# Engineering a nanobody against PaaI

The target was the bacterial phenylacetic acid degradation protein PaaI.

Target sequence: MSIPIVDHLKQQHGFVHGGVISYLADNSITFAGGLALGGNALTSEFKINYLKPAVGSLLVARAHAKGVGKRQAVCQCEIYAVEDGEESLCAIAQGTVVSVSQ

Starting nanobody, numbered sequentially along its chain: EVQLVESGGGLVQAGGSLRLFCAASGFIPNGFDSAWLRQAPGKRREWVALILGGSPPYYADSVKDRFTISRDNAKNTVSLQMNSLKPEDTAIYFCARSVGMDEILWGQGTQVTVSS

Co-folded model of the target and the binder:
Amino acid sequence: MSIPIVDHLKQQHGFVHGGVISYLADNSITFAGGLALGGNALTSEFKINYLKPAVGSLLVARAHAKGVGKRQAVCQCEIYAVEDGEESLCAIAQGTVVSVSQ
Amino acid sequence: EVQLVESGGGLVQAGGSLRLFCAASGFIPNGFDSAWLRQAPGKRREWVALILGGSPPYYADSVKDRFTISRDNAKNTVSLQMNSLKPEDTAIYFCARSVGMDEILWGQGTQVTVSS
């Protein structure tokens, strides 16, 4: 999932706000887990580690389902800040996605 | 509650084309992820095409250059153009879309049958 970096999303020092990074990670984990489970799903929990300030014109999240059970999938996500085509890993997240019964 | 409904499936001769549509029964914000998946008889469900945020579409190797996923933000629909269809493309095709912040929904599927 990609979100362009805009001025109102940056902190006082020109870095992307952590809430924006968390939002992207949450959405990416939910989608990856939902595809792995094959049905309607919700993220039940996740955690994020901010590794370094996100600087650039674009955020990219890459999420992968790692442990897929019948009703739960555990997913990992890497978030990169992209500047002039160069990716820099700025956060890592992991979360649990659960199936929603009808 | 938002539900997804696929349409456009049917019977088609090999080499032909079909266009599938995925419509939502309620409001879905633009810019979220969308996918088409398929399940052939006796096989696991597999993804065939993805739109991830603002990134270019991504396709499974088996459908690359034959299928095109598109999103129409004005009509809030996602479509799959399927060209040069082969008998092995026969499957139930499902639409999946992220909705809101923490939720993904699936449609009920539409049958595509490609005859020799």

All structures and binding effects described here were computed, not measured.

## 1. A35S and L105P

The substitutions A35S and L105P were predicted to be deleterious, so the starting nanobody remained the template. Its A35, in CDR1, had rested against target F31, and L105, in CDR3, against target N40. The variant could not be placed reliably, leaving the cause to inference: serine is a polar neighbor for an aromatic ring, and proline may have distorted a segment whose backbone bonded to the target.

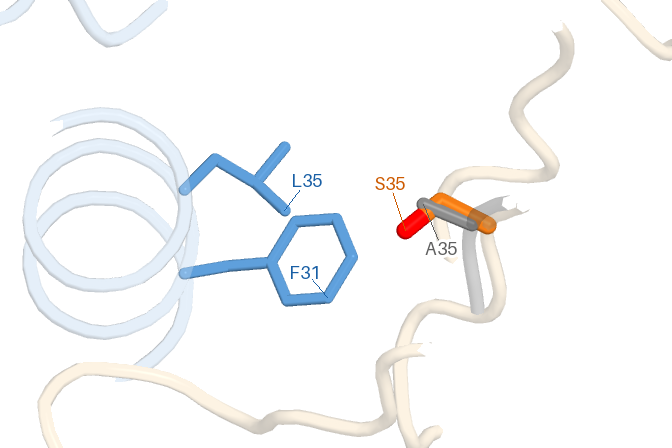
A35S overlaid on the template pose near target F31 and L35, with the old side chain gray, the new one orange and target residues blue. Here and below, any dashes link polar atoms that lie close in one sampled model; the discussion ignores those that don't recur across predictions.

## 2. D33L, M101N and I104Y

Combining D33L, M101N and I104Y was predicted to be neutral, and the template was kept. Binder D33 had contacted target M1 and F31, and M101 had met target Y23. In CDR3, I104 had nestled among target F31, G34, L35 and A41. With no dependable model of the variant, the contacts did not explain why such different side chains made so little difference.

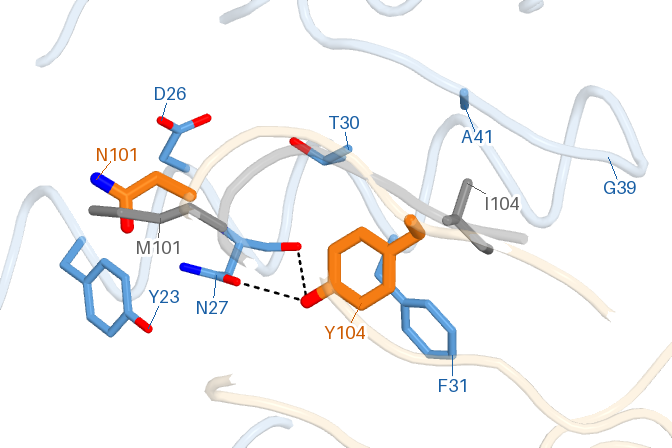
I104Y and M101N with target residues including Y23, T30, F31 and A41.

## 3. S34R, A96S and S98A

The variant carrying S34R, A96S and S98A was predicted to be deleterious and was discarded. The original residues had all grazed target F31, with A96 also near target L35. The new binding mode was uncertain, but a long, charged arginine or an added hydroxyl may have suited this hydrophobic helix face poorly.

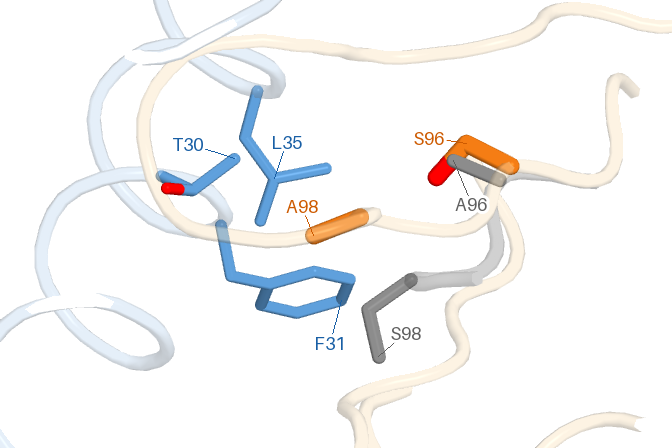
S98A and A96S overlaid on the template pose near target T30, F31 and L35.

## 4. S34G, A35L and S55L

Together, S34G, A35L and S55L were predicted to be deleterious, leaving the template unchanged. In CDR2, S55 had hydrogen-bonded to target S2, which a leucine side chain cannot do. Leucine at binder position 35 might also have crowded target F31, and glycine might have loosened CDR1. No reliable structure emerged to distinguish these possibilities.

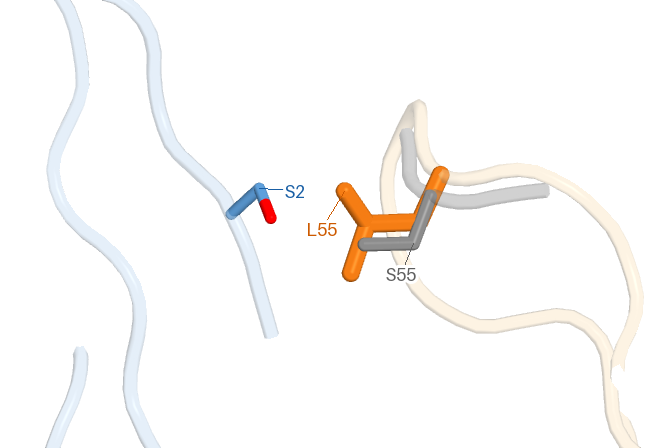
S55L overlaid on the template pose beside target S2.

## 5. D102Y and I104E

The CDR3 pair D102Y and I104E was predicted to be deleterious and was dropped. Binder D102 and I104 had formed backbone hydrogen bonds with target strand residues T43 and A41, respectively. Although the variant's placement was unresolved, glutamate would probably have brought a charge beside target F31 and L35, where shedding its water would be costly.

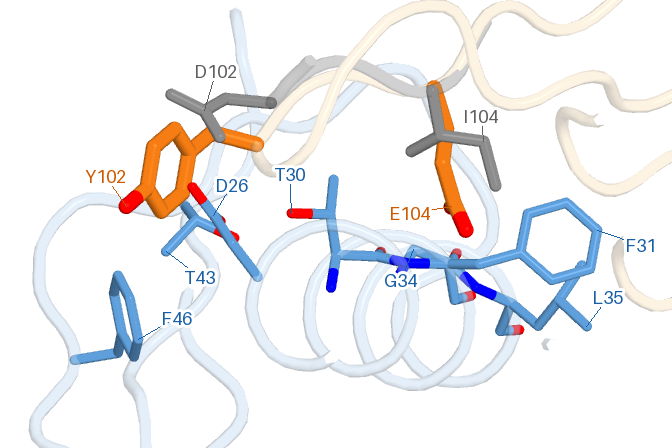
I104E and D102Y overlaid on the template pose, with target residues including D26, F31, L35 and T43.

## 6. G54E and E103Q

G54E with E103Q was predicted to be beneficial, and this variant became the template. Where binder G54 had only brushed target S2, E54 hydrogen-bonded to the backbone of target Q11. In CDR3, E103 had lain against target L42, whereas Q103 made light contact with target T30, A41 and L42. The nanobody also shifted on the target, so the gain may have reflected the new orientation as much as either side chain.

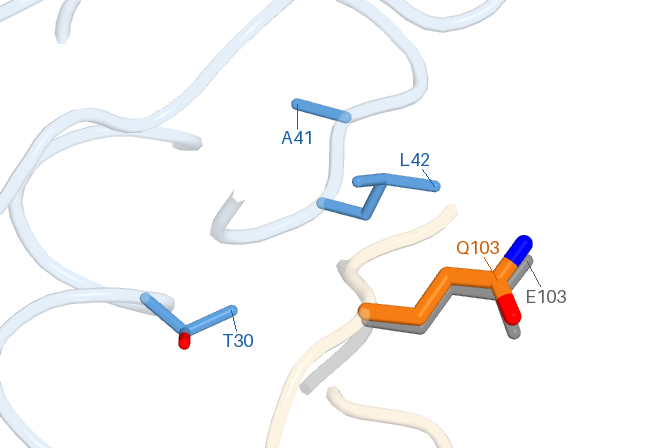
E103Q with target T30, A41 and L42.

## 7. G53N, P57I and I104V

Adding G53N, P57I and I104V was predicted to be strongly beneficial, and all three were carried forward. Binder I104 had contacted target F31, G34, L35 and A41. Valine, one carbon smaller, settled against target T30 and G34 and kept the backbone bond to A41. A glycine leaves a shallow hollow on a helix, which a short branched side chain may fit well.

In CDR2, position 53 exchanged a glancing contact with target H8 for one with L9, while position 57 had no persistent partner before or after. Nearby, binder E54 gained a salt bridge to target K10 and P56 met target L9, although binder A35 lost its contact with target F31. A reshaped CDR2 could therefore also have contributed.

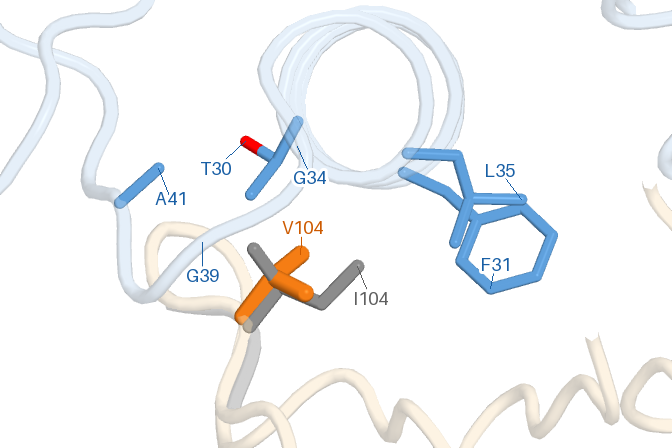
I104V with target residues including T30, F31, G34 and A41.

## 8. S34Y, Y58V and L105Y

S34Y, Y58V and L105Y were jointly predicted to be strongly deleterious and were rejected. In the template, CDR2 residue Y58 had leaned on target V6 and hydrogen-bonded to the backbone of D7. Valine lacks both the reach and the hydroxyl of tyrosine. Binder S34 and L105 had only skimmed target F31 and N40, respectively, and rings there may have been too bulky, but the variant gave no trustworthy structure.

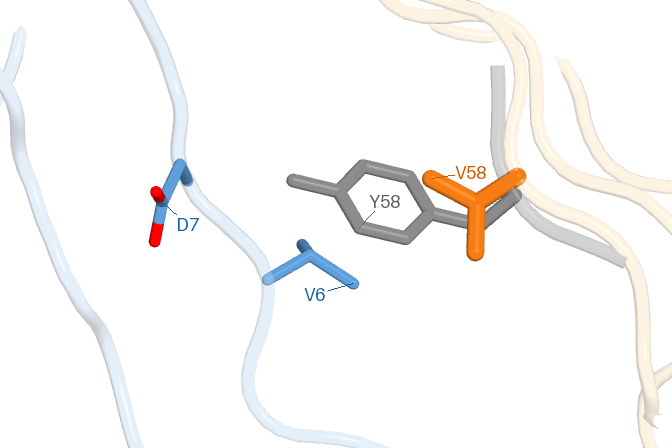
Y58V overlaid on the template pose beside target V6 and D7.

## 9. Q103D and V104I

Pairing Q103D with V104I was predicted to be strongly deleterious, so the template stood. Binder Q103 had by now settled against target L42, and the shorter, charged aspartate would probably cover that leucine less well. Restoring isoleucine may also have overfilled the space beside target T30 and G34. The complex was not modelled reliably, and the two effects could not be separated.

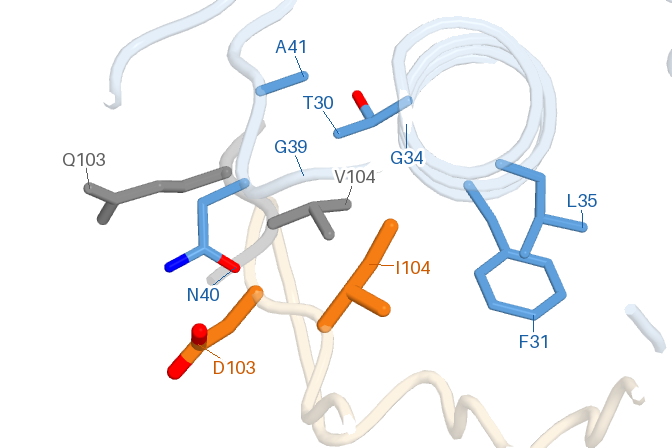
V104I and Q103D with target residues including T30, G34, N40 and A41.

## 10. D33M and V104T

For D33M with V104T, the predicted effect was strongly deleterious, and neither was kept. Binder D33 had hydrogen-bonded to target H8 and N27 while contacting F31, and methionine could not supply the same polar interactions. Threonine resembles valine in shape but replaces a methyl with a hydroxyl, which may have been left unsatisfied against the target helix. The variant's own contacts remained uncertain.

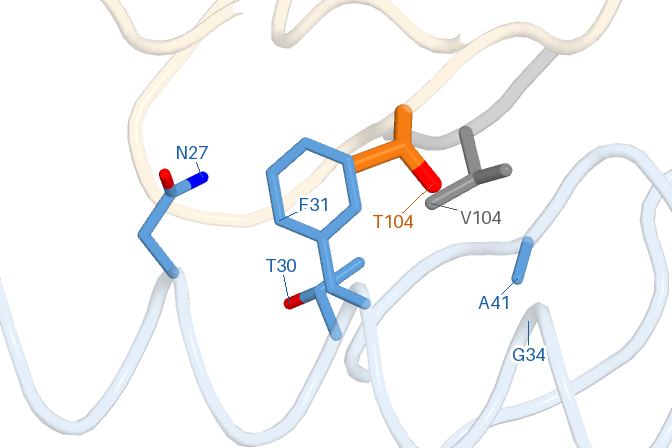
V104T with target N27, T30, F31, G34 and A41.

## 11. D33S, Y58H and G100A

The combination of D33S, Y58H and G100A was predicted to be neutral and was not adopted. Binder S33 stayed against target F31 but lost the hydrogen bonds to H8 and N27. H58 retained only a faint contact with target V6, and A100 lost glycine's slight contact with target N27.

The salt bridge to target K10 also disappeared, as did the contacts of binder W47 with target P4 and binder L52 with target H8. In possible compensation, L52 reached target I5 and D7, and binder A35 regained target F31.

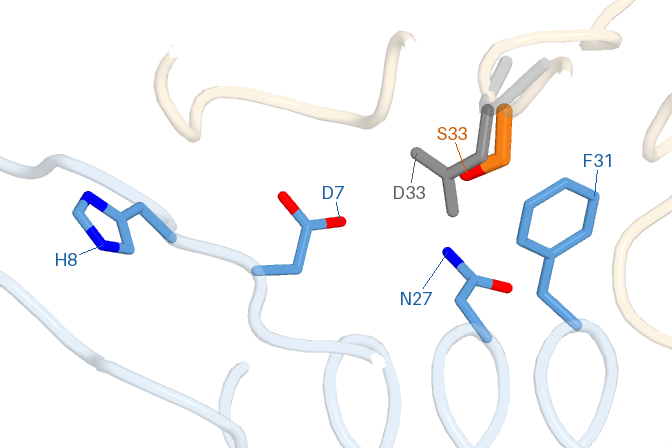
D33S with target D7, H8, N27 and F31.

## 12. L52F, E54D and Y58W

Three CDR2 substitutions, L52F, E54D and Y58W, were predicted to be strongly deleterious as a group and were set aside. Binder L52 had fitted among target V6, H8 and F31, with Y58 also against V6, so larger rings may have crowded this patch. Shortening E54 could have put target K10 and the Q11 backbone out of reach. Neither idea could be checked against a reliable model.

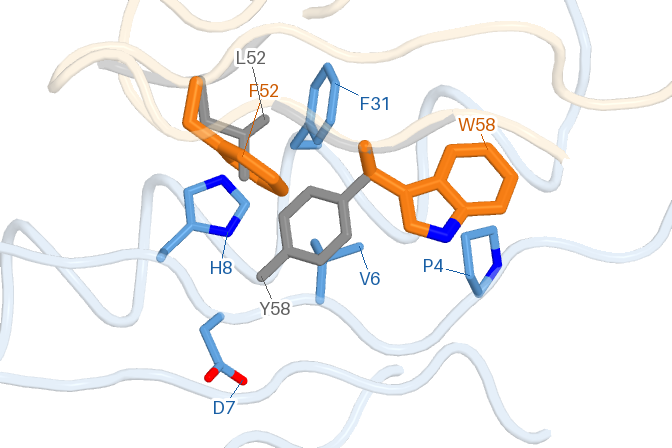
L52F and Y58W overlaid on the template pose near target P4, V6, D7, H8 and F31.

## 13. D33W, S98N and V104A

A variant with D33W, S98N and V104A was predicted to be strongly deleterious, and the template was retained. Binder D33 and, more loosely, S98 had both adjoined target N27 and F31, where larger side chains might have competed for room. Alanine would also have covered less of target T30 and G34 than valine did. How this variant sat on the target was unclear.

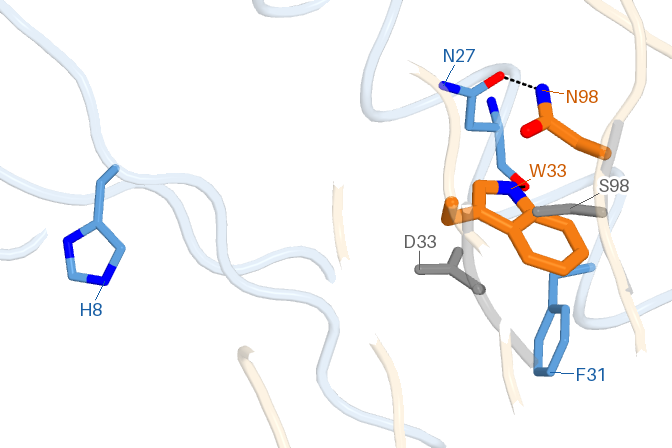
D33W and S98N with target H8, N27 and F31.

## 14. S34Q and D102E

S34Q and D102E were predicted to be strongly deleterious together and went no further. Binder S34 had made marginal contact with target F31, and D102 had bonded to target T43 through its backbone, as glutamate also could. These contacts did not explain so large a loss, and the new ones were unresolved. Both side chains grew longer, so crowding was one possibility.

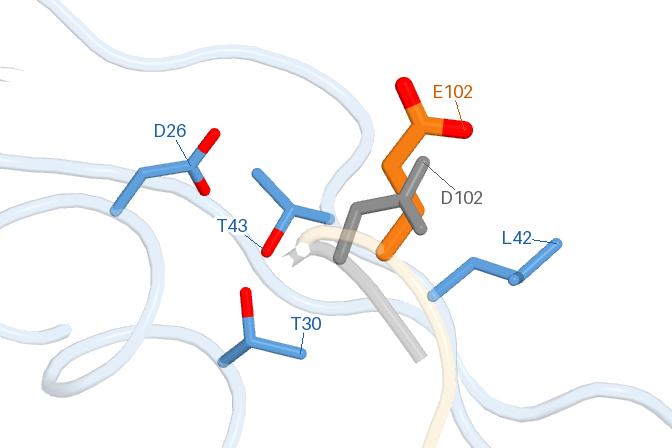
D102E with target D26, T30, L42 and T43.

## 15. L52V, P56R and L105M

The net effect of L52V, P56R and L105M was predicted to be neutral, so the template did not change. Binder V52 kept target V6 and H8 but no longer reached F31. R56 preserved the contact with target L9 and added a salt bridge to target D7, while M105 lay more closely against target N40.

Binder L50 also met target P4, and N53 bonded to the target L9 backbone. However, binder D33 lost its bond to target N27, and E54 lost target K10 and Q11. Gains and losses apparently cancelled.

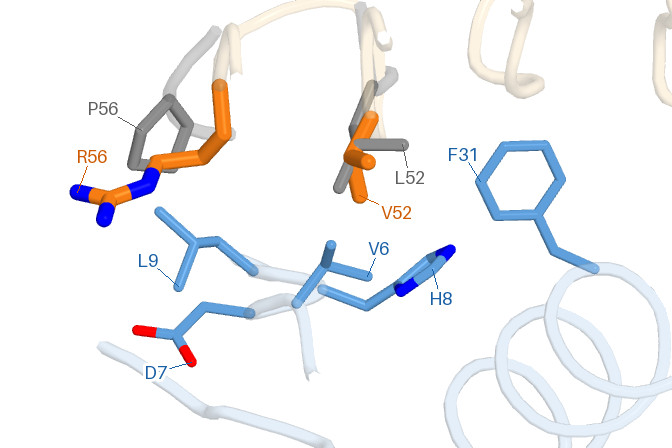
L52V and P56R with target V6, D7, H8, L9 and F31.

## 16. D33T and V104Y

Introducing D33T and V104Y was predicted to be strongly deleterious, and the variant, which had no well-defined placement, was discarded. Threonine may have broken the bonds of binder D33 to target H8 and N27, but variant 11 had tolerated that loss. A bulky ring against target T30 and G34 seemed the likelier cause. Since Y104 had appeared in neutral variant 2, any such penalty presumably depended on the template or the accompanying substitutions.

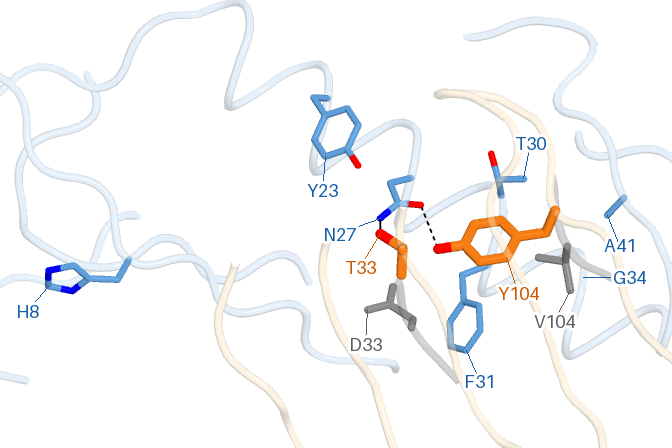
V104Y and D33T with target residues including H8, N27, T30 and G34.

## 17. Y58F and A96V

Y58F with A96V was predicted to be deleterious, and the template was kept. Lacking the hydroxyl, binder F58 lost both the bond to the target D7 backbone and steady contact with V6, suggesting that the hydroxyl had held the ring in place. Binder V96 pressed against target L35, which alanine had only grazed, and V104 gained target F31. Binder D33 lost its bond to target N27, and A35 lost target L35. Neutral variant 11 had also lacked the D7 bond, so that loss was probably not the whole explanation.

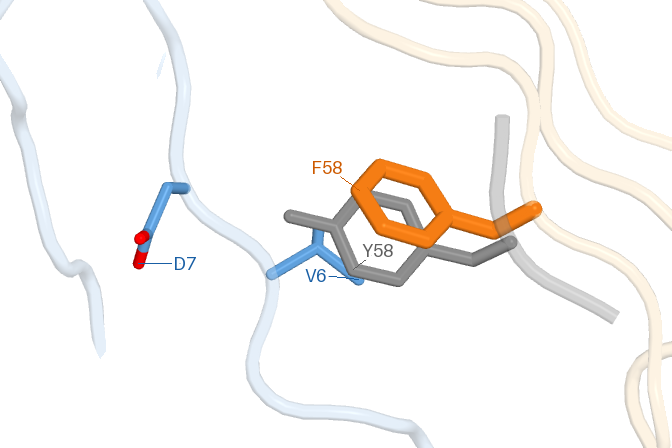
Y58F with target V6 and D7.

## 18. S55G, A96V and D102S

The set S55G, A96V and D102S was predicted to be beneficial and was adopted. Binder S102 kept the backbone bond to target T43, fitted against that residue and hydrogen-bonded to target D26. Replacing a carboxylate with a hydroxyl near an acidic residue plausibly turned repulsion into attraction. V96 again contacted target L35.

Binder G55 gave up serine's bond to the target L9 backbone and merely brushed D7 and L9. Also lost were the bonds from binder D33 to target N27 and from binder R45 to the target G38 backbone, along with binder A35's contact with target L35. No substitution was tested alone, so the gain belonged to the set.

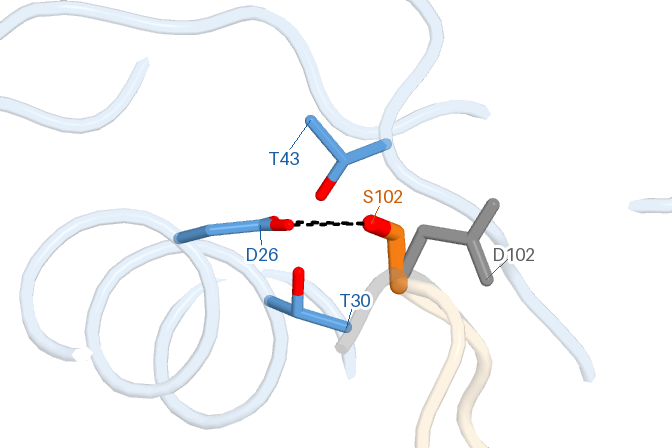
D102S with target D26, T30 and T43.

## The resulting design and what PaaI favors

Variant 18 was the best design overall and had a confidently modelled interface. Relative to the start, its substitutions G53N, G54E, S55G, P57I, A96V, D102S, E103Q and I104V were together predicted to be strongly beneficial.

Final sequence: EVQLVESGGGLVQAGGSLRLFCAASGFIPNGFDSAWLRQAPGKRREWVALILNEGPIYYADSVKDRFTISRDNAKNTVSLQMNSLKPEDTAIYFCVRSVGMSQVLWGQGTQVTVSS

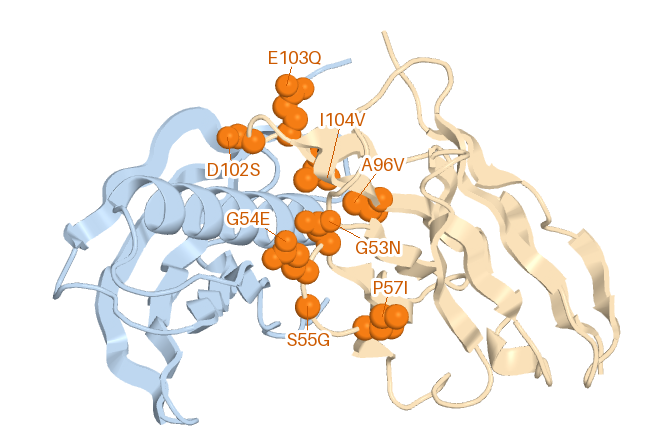
The final complex, with the target pale blue, the binder pale orange and side chains that differ from the start as orange spheres.

The predictions favored a CDR3 whose backbone paired with target A41 and T43, with a small hydrogen-bond donor at binder position 102 facing target D26 and valine at 104 against target T30 and G34. Hydrophobic binder residues V96 and W106 covered target L35, with W106 also bonding to target G34 and N40. Framework residues L37, R45 and W47 met the target's N-terminal loop.

In the other binder loops, the models favored a small polar residue at 33 beside target F31, a modest aliphatic residue at 52 against target V6 and H8, and tyrosine at 58 reaching the target D7 backbone.

The predictions argued against added bulk around target F31, phenylalanine or valine at binder position 58, and enlargement at 102. Every variant that replaced binder S34 or V104 was also predicted to be deleterious. Because substitutions always came in groups, these were preferences inferred from combinations rather than rules for single residues.